# Designing a nanobody against high-potential iron-sulfur protein

The nanobody covered a largely nonpolar surface of the high-potential iron-sulfur protein from Chromatiaceae, where a helical patch lay beside several loops. All structures and binding outcomes below were computational estimates, and none was measured.

Target sequence: VPANAVTESDPAAVALKYHRDAASSERVAAARPGLPPEEQHCENCQFMNPDSAAADWKGCQLFPGKLINLSGWCASWTLRAG

Starting nanobody: QVQLVETGGGLVQPGGSLKLSCAASGSISRFFLMGWYRQAPGKQRELVATMYSYGSIVSEDSVKGRFTISRDNAKNTVYLQMNSLKPEDTAVYYCNALSLEGLPRMYWGQGTQVTVSS

Structure prediction before any mutation:
Amino acid sequence: VPANAVTESDPAAVALKYHRDAASSERVAAARPGLPPEEQHCENCQFMNPDSAAADWKGCQLFPGKLINLSGWCASWTLRAG
Amino acid sequence: QVQLVETGGGLVQPGGSLKLSCAASGSISRFFLMGWYRQAPGKQRELVATMYSYGSIVSEDSVKGRFTISRDNAKNTVYLQMNSLKPEDTAVYYCNALSLEGLPRMYWGQGTQVTVSS
Repeated sequence: VPANAVTESDPAAVALKYHRDAASSERVAAARPGLPPEEQHCENCQFMNPDSAAADWKGCQLFPGKLINLSGWCASWTLRAG
Repeated sequence: QVQLVETGGGLVQPGGSLKLSCAASGSISRFFLMGWYRQAPGKQRELVATMYSYGSIVSEDSVKGRFTISRDNAKNTVYLQMNSLKPEDTAVYYCNALSLEGLPRMYWGQGTQVTVSS
């Protein structure tokens, strides 16, 4: 885990309900459109920055200066335009 | 619909100072993040400094100690005080804001040019 990975206790992570392994009930409750809840991950999120060198850890516009896990999710997940 | 307007750019000599302002068309207290990015010719847009709604600040290492972000909620304005300016600070500086109300959306201003040259 990179030293600058978002921790789930970070105030931004708490506010956004960011988890590396978010519960299905959280995704269903958020009702984000574009994909079934179980398919929603940071990897296919609009705010993910794909230009980090790390394989599973990428930047995110919602967590400036930090990395999120591509298998993660948050309540502001937004389908990446294709 | 949110509009962001940057002002305060210009030409300045190395070692000089500028203060940028970003006025929002509505209350800035509702933005989750609000801050500054910059883009030099031929380079990608990069973070300069940004502030979370709860007050926490993130700044790029190259500007720490020289640039200070602040805000005035009563004036719906975010500021970037730039001191000890260097030629490598030359760029178009963009204000941006993130709203989480409804569909999350990133807003950008049109940019203001900062040129540091003798």

The target's helical patch comprised Pro11, Ala12, Ala15 and Leu16, while its loops contributed Phe47, Leu62, Phe63 and Pro64, along with polar Arg32, Gln61, Ser76 and Thr78. Numbering is sequential along each chain and follows no antibody scheme. Each candidate carried swaps in the nanobody and was compared with the parent sequence, the best design up to that point.

## L33M and M106W

Binder Leu33, in CDR1, lay against target Leu62 and Pro64, and Met106, in CDR3, touched target Gln61. Together, the swaps were predicted to strengthen binding, and this candidate became the parent sequence. Met33 kept both neighbours and Trp106 hydrogen-bonded to Gln61, although binder Phe32 and Thr50 loosened from target Ala12 and Pro64, respectively. The indole's hydrogen-bond donor may have helped, but neither swap was tested alone.

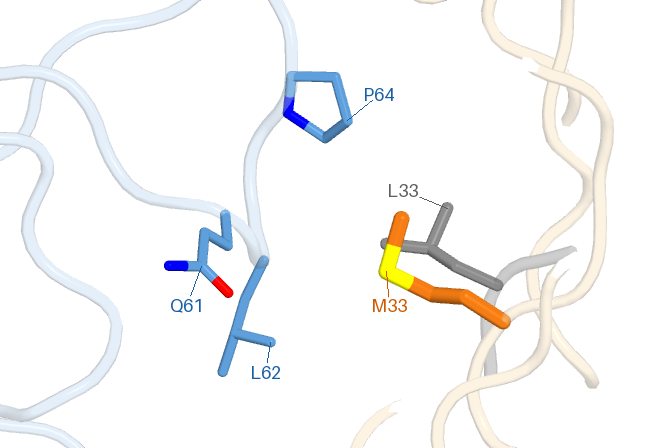
L33M beside target Gln61, Leu62 and Pro64, with the old side chain gray, the new one orange and target residues blue. Dashes in these pictures mark polar contacts in a single prediction; the text follows the consensus of the predictions, so the two can differ.

## Y52N and Y54F

In CDR2, Tyr52 touched target Ala12 and hydrogen-bonded to the Leu62 backbone. Tyr54 covered target Pro11 and Ala12 and bonded to the latter's backbone. Predicted affinity was far lower, and no reliable binding arrangement emerged. Asparagine was perhaps too short to bridge helix and loop.

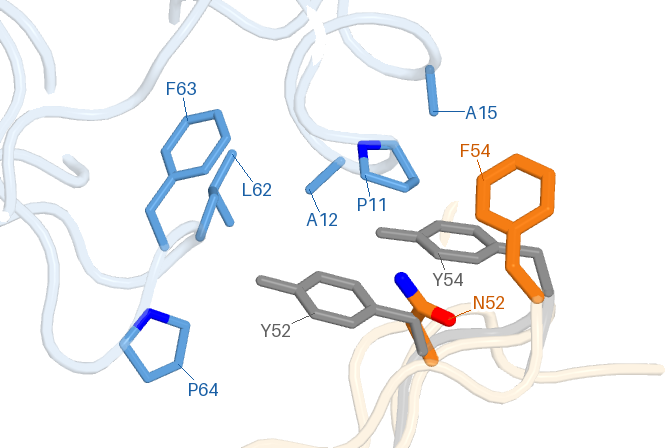
Y52N and Y54F, overlaid on the parent's pose, near target Pro11, Ala12 and Leu62.

## M33S and W106L

These swaps replaced Met33, which touched target Leu62 and Pro64, and Trp106, the partner of target Gln61. They were expected to hurt greatly. Ser33 only grazed Pro64, while Leu106 met target Phe47 and Gln61 without a hydrogen bond. Binder Tyr52 also lost its backbone bond. Reduced nonpolar cover and the missing bonds probably both mattered.

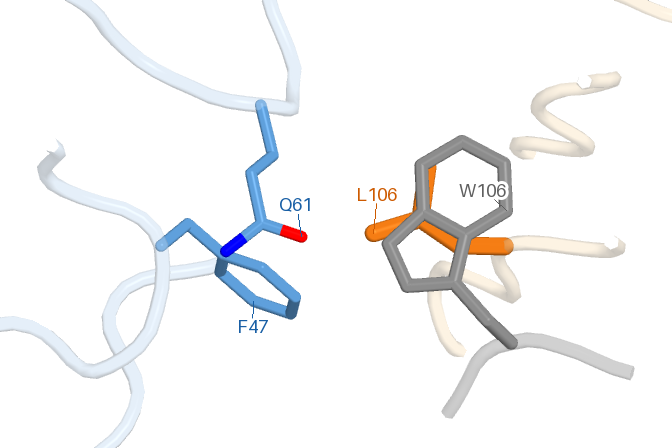
W106L beside target Phe47 and Gln61.

## Y52L and W106L

Leucine replaced both Tyr52, which linked target Ala12 and Leu62, and Trp106, which bonded to target Gln61. Predicted binding was much weaker, and the nanobody could not be placed with confidence. A leucine side chain can supply neither hydrogen bond, which may explain the loss.

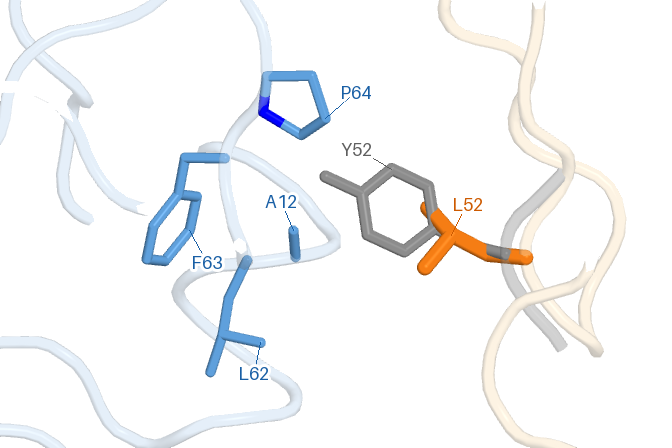
Y52L, overlaid on the parent's pose, near target Ala12, Leu62, Phe63 and Pro64.

## F32L

Phe32, in CDR1, rested on target Ala15 and Leu16. This single swap was predicted to weaken binding. Leu32 scarcely reached Leu16, and a new contact between binder Tyr54 and Ala15 did not compensate. The helical patch apparently suited the reach and broad face of an aromatic ring.

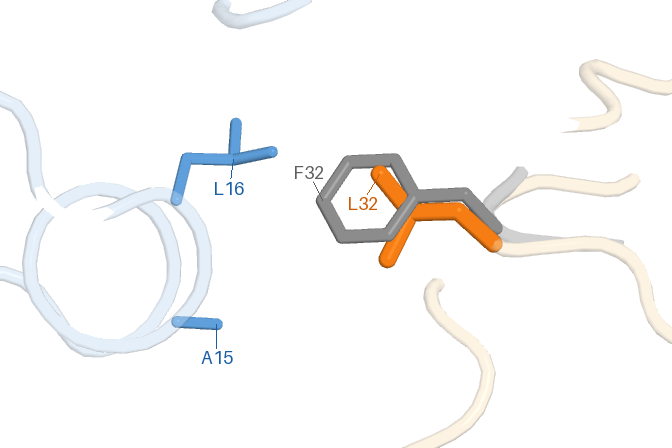
F32L beside target Ala15 and Leu16.

## M33F and Y54D

Met33 sat against target Leu62 and Pro64, and Tyr54 against target Pro11 and Ala12. Changing both was predicted to be severely damaging, leaving no dependable model of the complex. A rigid ring may have crowded the loop, or aspartate may have brought an unpaired charge to a nonpolar surface.

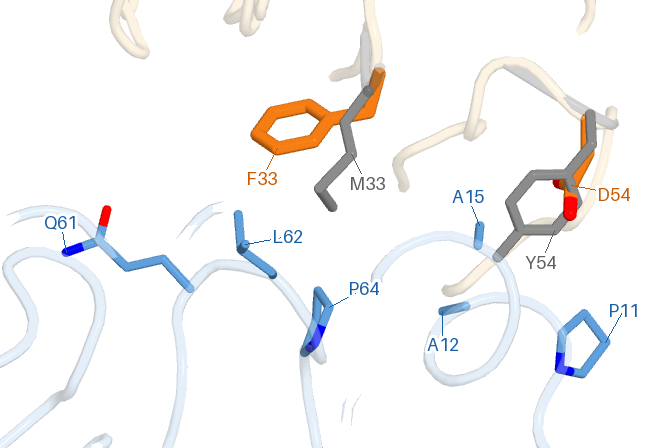
M33F and Y54D, overlaid on the parent's pose, near target Pro11, Ala12, Leu62 and Pro64.

## F32Y and Y54F

This candidate added a hydroxyl to Phe32, beside target Ala15 and Leu16, and removed one from Tyr54, which bonded to the target's Ala12 backbone. The pair was predicted to be tolerated, with about the same binding, so the parent sequence stayed. Tyr32 touched target Leu16 and Leu62 and bonded to the Leu62 backbone, while binder Tyr52 lost its bond there. Phe54 still covered target Pro11 and Ala12, suggesting that the ring mattered more than the hydroxyl.

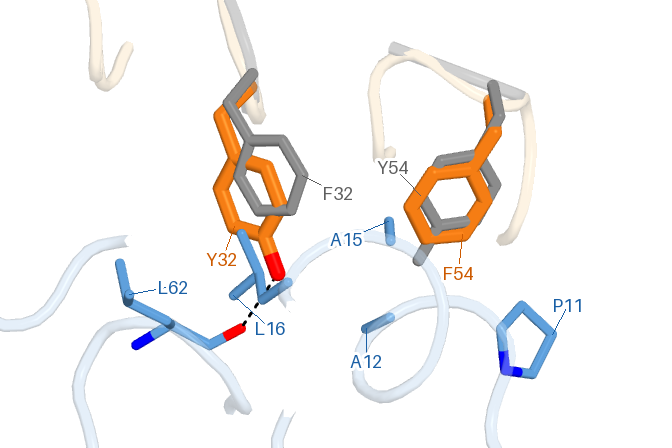
F32Y and Y54F near target Pro11, Ala12, Leu16 and Leu62.

## F32W, T50A and P104Y

Phe32 contacted target Ala15 and Leu16, Thr50 in CDR2 brushed target Pro64, and Pro104 in CDR3 met target Phe47. With all three replaced, predicted affinity was much lower. No trustworthy pose remained to explain why, although two bulkier side chains may have been hard to accommodate.

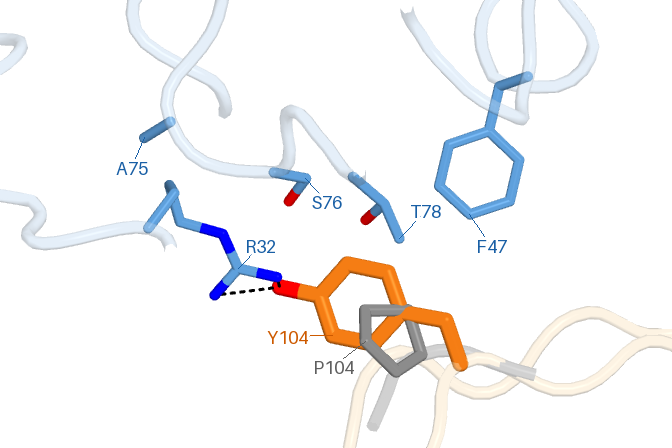
P104Y near target Arg32, Phe47, Ser76 and Thr78.

## F32L and L100N

Phe32 lay on target Ala15 and Leu16, while Leu100, in CDR3, lightly touched target Leu16 and Ser76. The swaps were predicted to weaken binding sharply. Leu32 retained only Leu16, and Asn100 made no lasting contact. Since F32L alone had been unfavorable, the polar asparagine probably added to that cost.

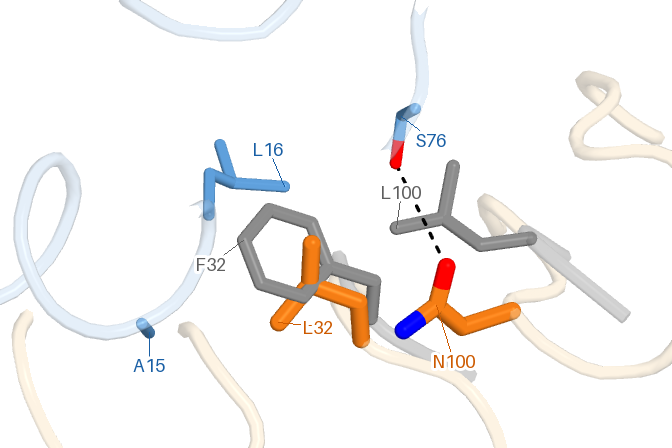
F32L and L100N near target Ala15, Leu16 and Ser76.

## F32L, Y54S and G102F

Phe32 and Tyr54 together covered the target's helical patch, and Gly102, in CDR3, just reached target Arg32. This combination was expected to hurt badly. Leu32 touched target Leu16 and Leu62, Ser54 merely skimmed Ala15, and Phe102 found no steady partner. Stripping two rings from the helical patch was the likeliest cause.

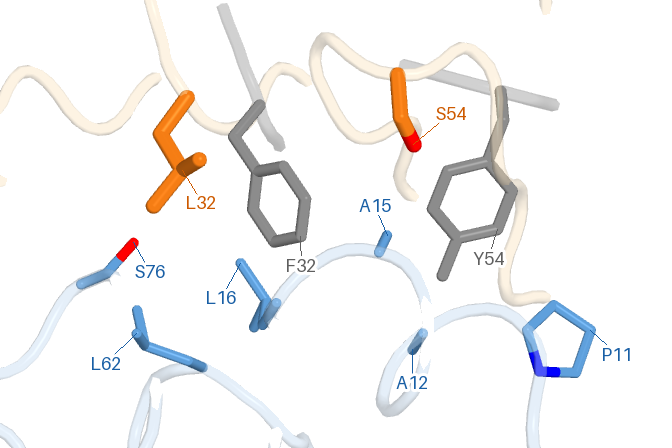
F32L and Y54S near target Pro11, Ala12, Ala15, Leu16 and Leu62.

## F32I, Y52L and G102N

Before these swaps, Phe32 met target Ala15 and Leu16, Tyr52 spanned target Ala12 and Leu62, and Gly102 grazed target Arg32. Predicted binding was far weaker, with no convincing placement of the nanobody. Branched aliphatic side chains may have been poor substitutes for the two rings, though the effects could not be separated.

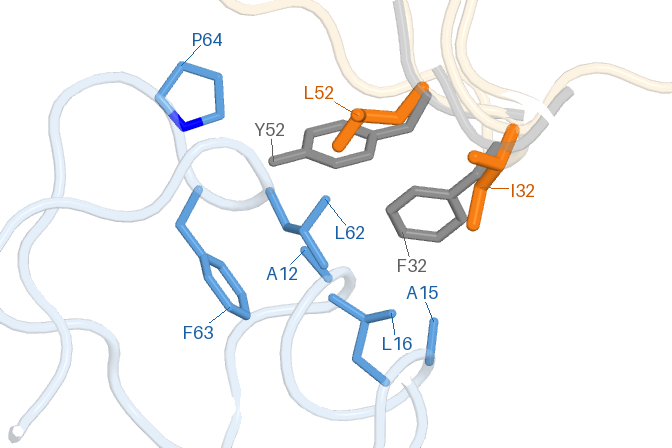
F32I and Y52L, overlaid on the parent's pose, near target Ala12, Ala15, Leu16 and Leu62.

## Y52E

Here only Tyr52 changed, the residue that touched target Ala12 and bonded to the Leu62 backbone. Glutamate was predicted to be highly damaging. The nanobody adopted a different pose, in which Glu52 hydrogen-bonded to target Ser76. A carboxylate offers neither a nonpolar ring nor a hydrogen-bond donor, so it probably could not support the original arrangement.

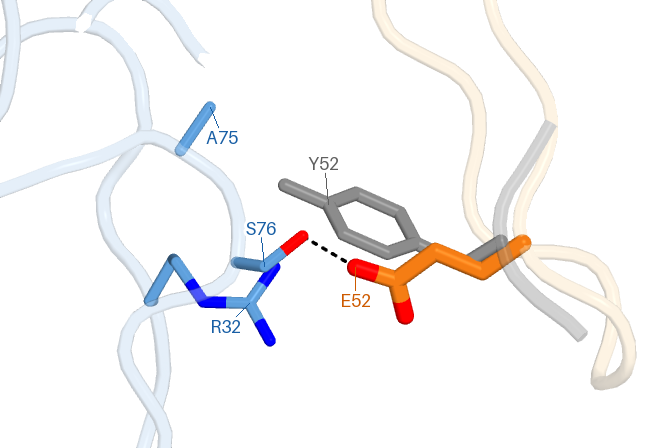
Y52E, with the parent overlaid on the new pose, near target Arg32, Ala75 and Ser76.

## L98F

Leu98, in CDR3, lay against target Phe47 and Leu62. Predicted affinity was higher with phenylalanine, and the swap entered the parent sequence. Phe98 kept both contacts and reached target Ser76. Binder Phe32, Leu100 and Trp106 also gained packing against target Ala12, Leu16 and Leu62, respectively. The larger ring seemed to fill this nonpolar site better and settle the surrounding interface.

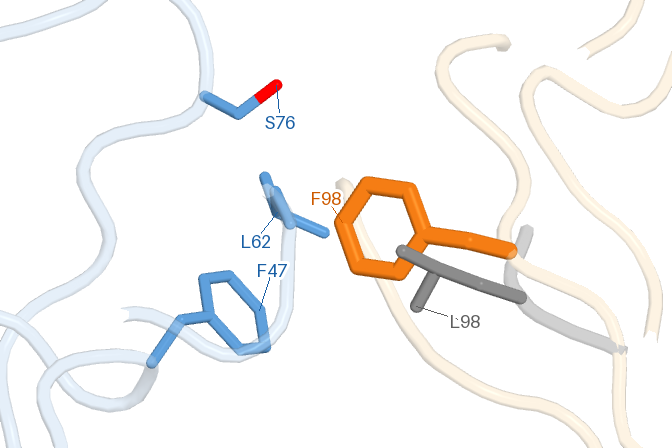
L98F beside target Phe47, Leu62 and Ser76.

## F98L and L103V

Phe98 now touched target Phe47, Leu62 and Ser76, whereas Leu103, also in CDR3, only brushed target Arg32. These swaps were expected to hurt and were not kept. Leu98 lost Ser76, the neighbouring contacts gained with Phe98 disappeared, and Val103 had no stable partner. The reversal supported the value of a ring at position 98.

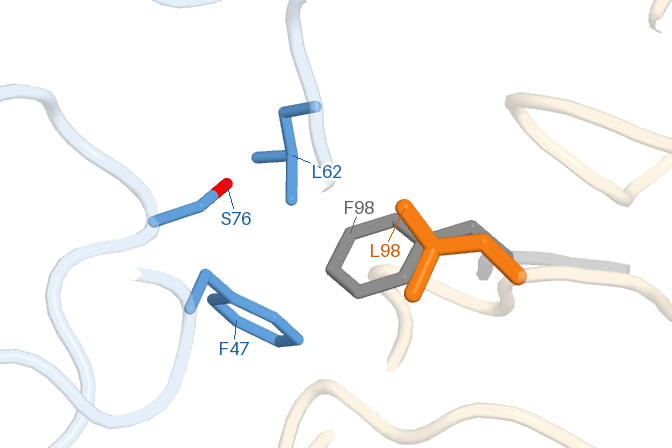
F98L beside target Phe47, Leu62 and Ser76.

## Y54F, L100R and L103G

Tyr54 covered target Pro11 and Ala12 and bonded to the Ala12 backbone, Leu100 touched target Leu16, and Leu103 grazed target Arg32. The trio was predicted to be advantageous and was carried forward. Phe54 kept the packing without the bond, Arg100 hydrogen-bonded to the backbone of target Ala15, and Gly103 made no persistent contact. Arginine's long reach to a backbone carbonyl offered a plausible reason, but no single swap could be credited.

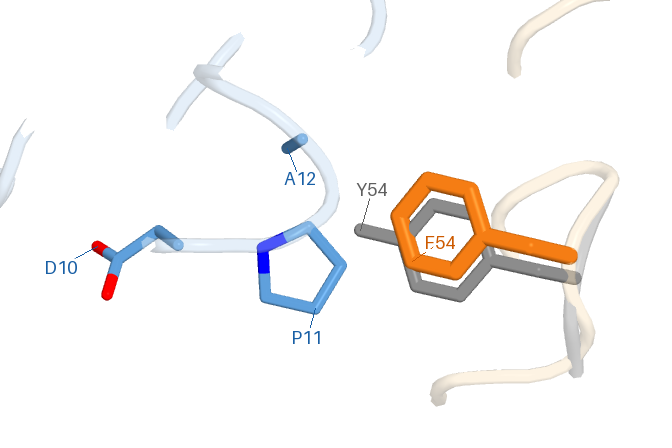
Y54F beside target Asp10, Pro11 and Ala12.

## F32Y, Y52F and F98I

Phe32 covered target Ala12, Ala15 and Leu16, Tyr52 linked target Ala12 to the Leu62 backbone, and Phe98 met target Phe47, Leu62 and Ser76. Predicted binding was much weaker after these swaps, and the parent sequence stood. The pose was too uncertain to interpret, but losing the Tyr52 hydroxyl and the Phe98 ring may both have contributed.

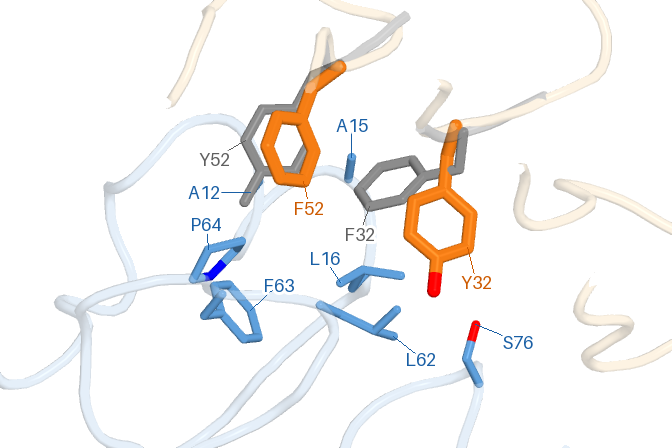
F32Y and Y52F, overlaid on the parent's pose, near target Ala12, Ala15, Leu16 and Leu62.

## The design with L33M, Y54F, L98F, L100R, L103G and M106W

The best design overall combined these six swaps. Its interface was confidently modelled, and its predicted binding was far stronger than that of the starting nanobody.

Final sequence: QVQLVETGGGLVQPGGSLKLSCAASGSISRFFMMGWYRQAPGKQRELVATMYSFGSIVSEDSVKGRFTISRDNAKNTVYLQMNSLKPEDTAVYYCNAFSREGGPRWYWGQGTQVTVSS

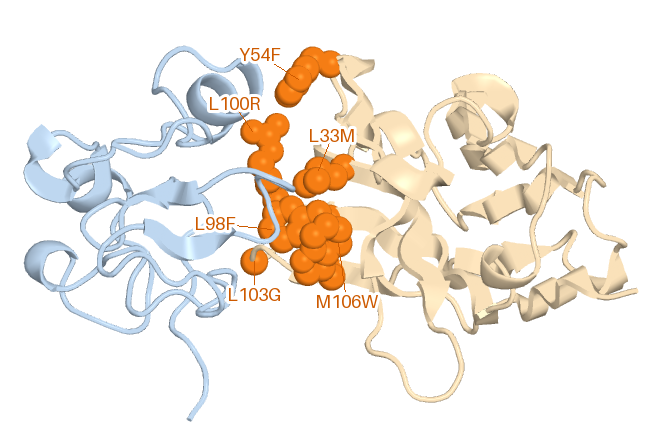
The final complex, with the target pale blue, the binder pale orange and side chains that differ from the start as orange spheres.

## What this target wants from a binder

Over the target's helical patch, the predictions favored aromatic rings at binder positions 32 and 54, with phenylalanine sufficient at both. They also favored Tyr52, which linked target Ala12 to the Leu62 backbone; every candidate lacking it fared far worse. Against the target's loops, phenylalanine was preferred to leucine at position 98, beside Phe47, Leu62 and Ser76.

Other binder residues were favored only as parts of combinations: flexible, nonpolar Met33 against target Leu62 and Pro64, Trp106 bonding to target Gln61, and Arg100 reaching the target's Ala15 backbone. Binder Pro104 and framework Leu47 completed the modelled interface.

The predictions argued against leucine at 32 and glutamate at 52. With less certainty, because other swaps accompanied them, they also disfavored small polar or acidic residues at 54, serine or phenylalanine at 33, and leucine at 106.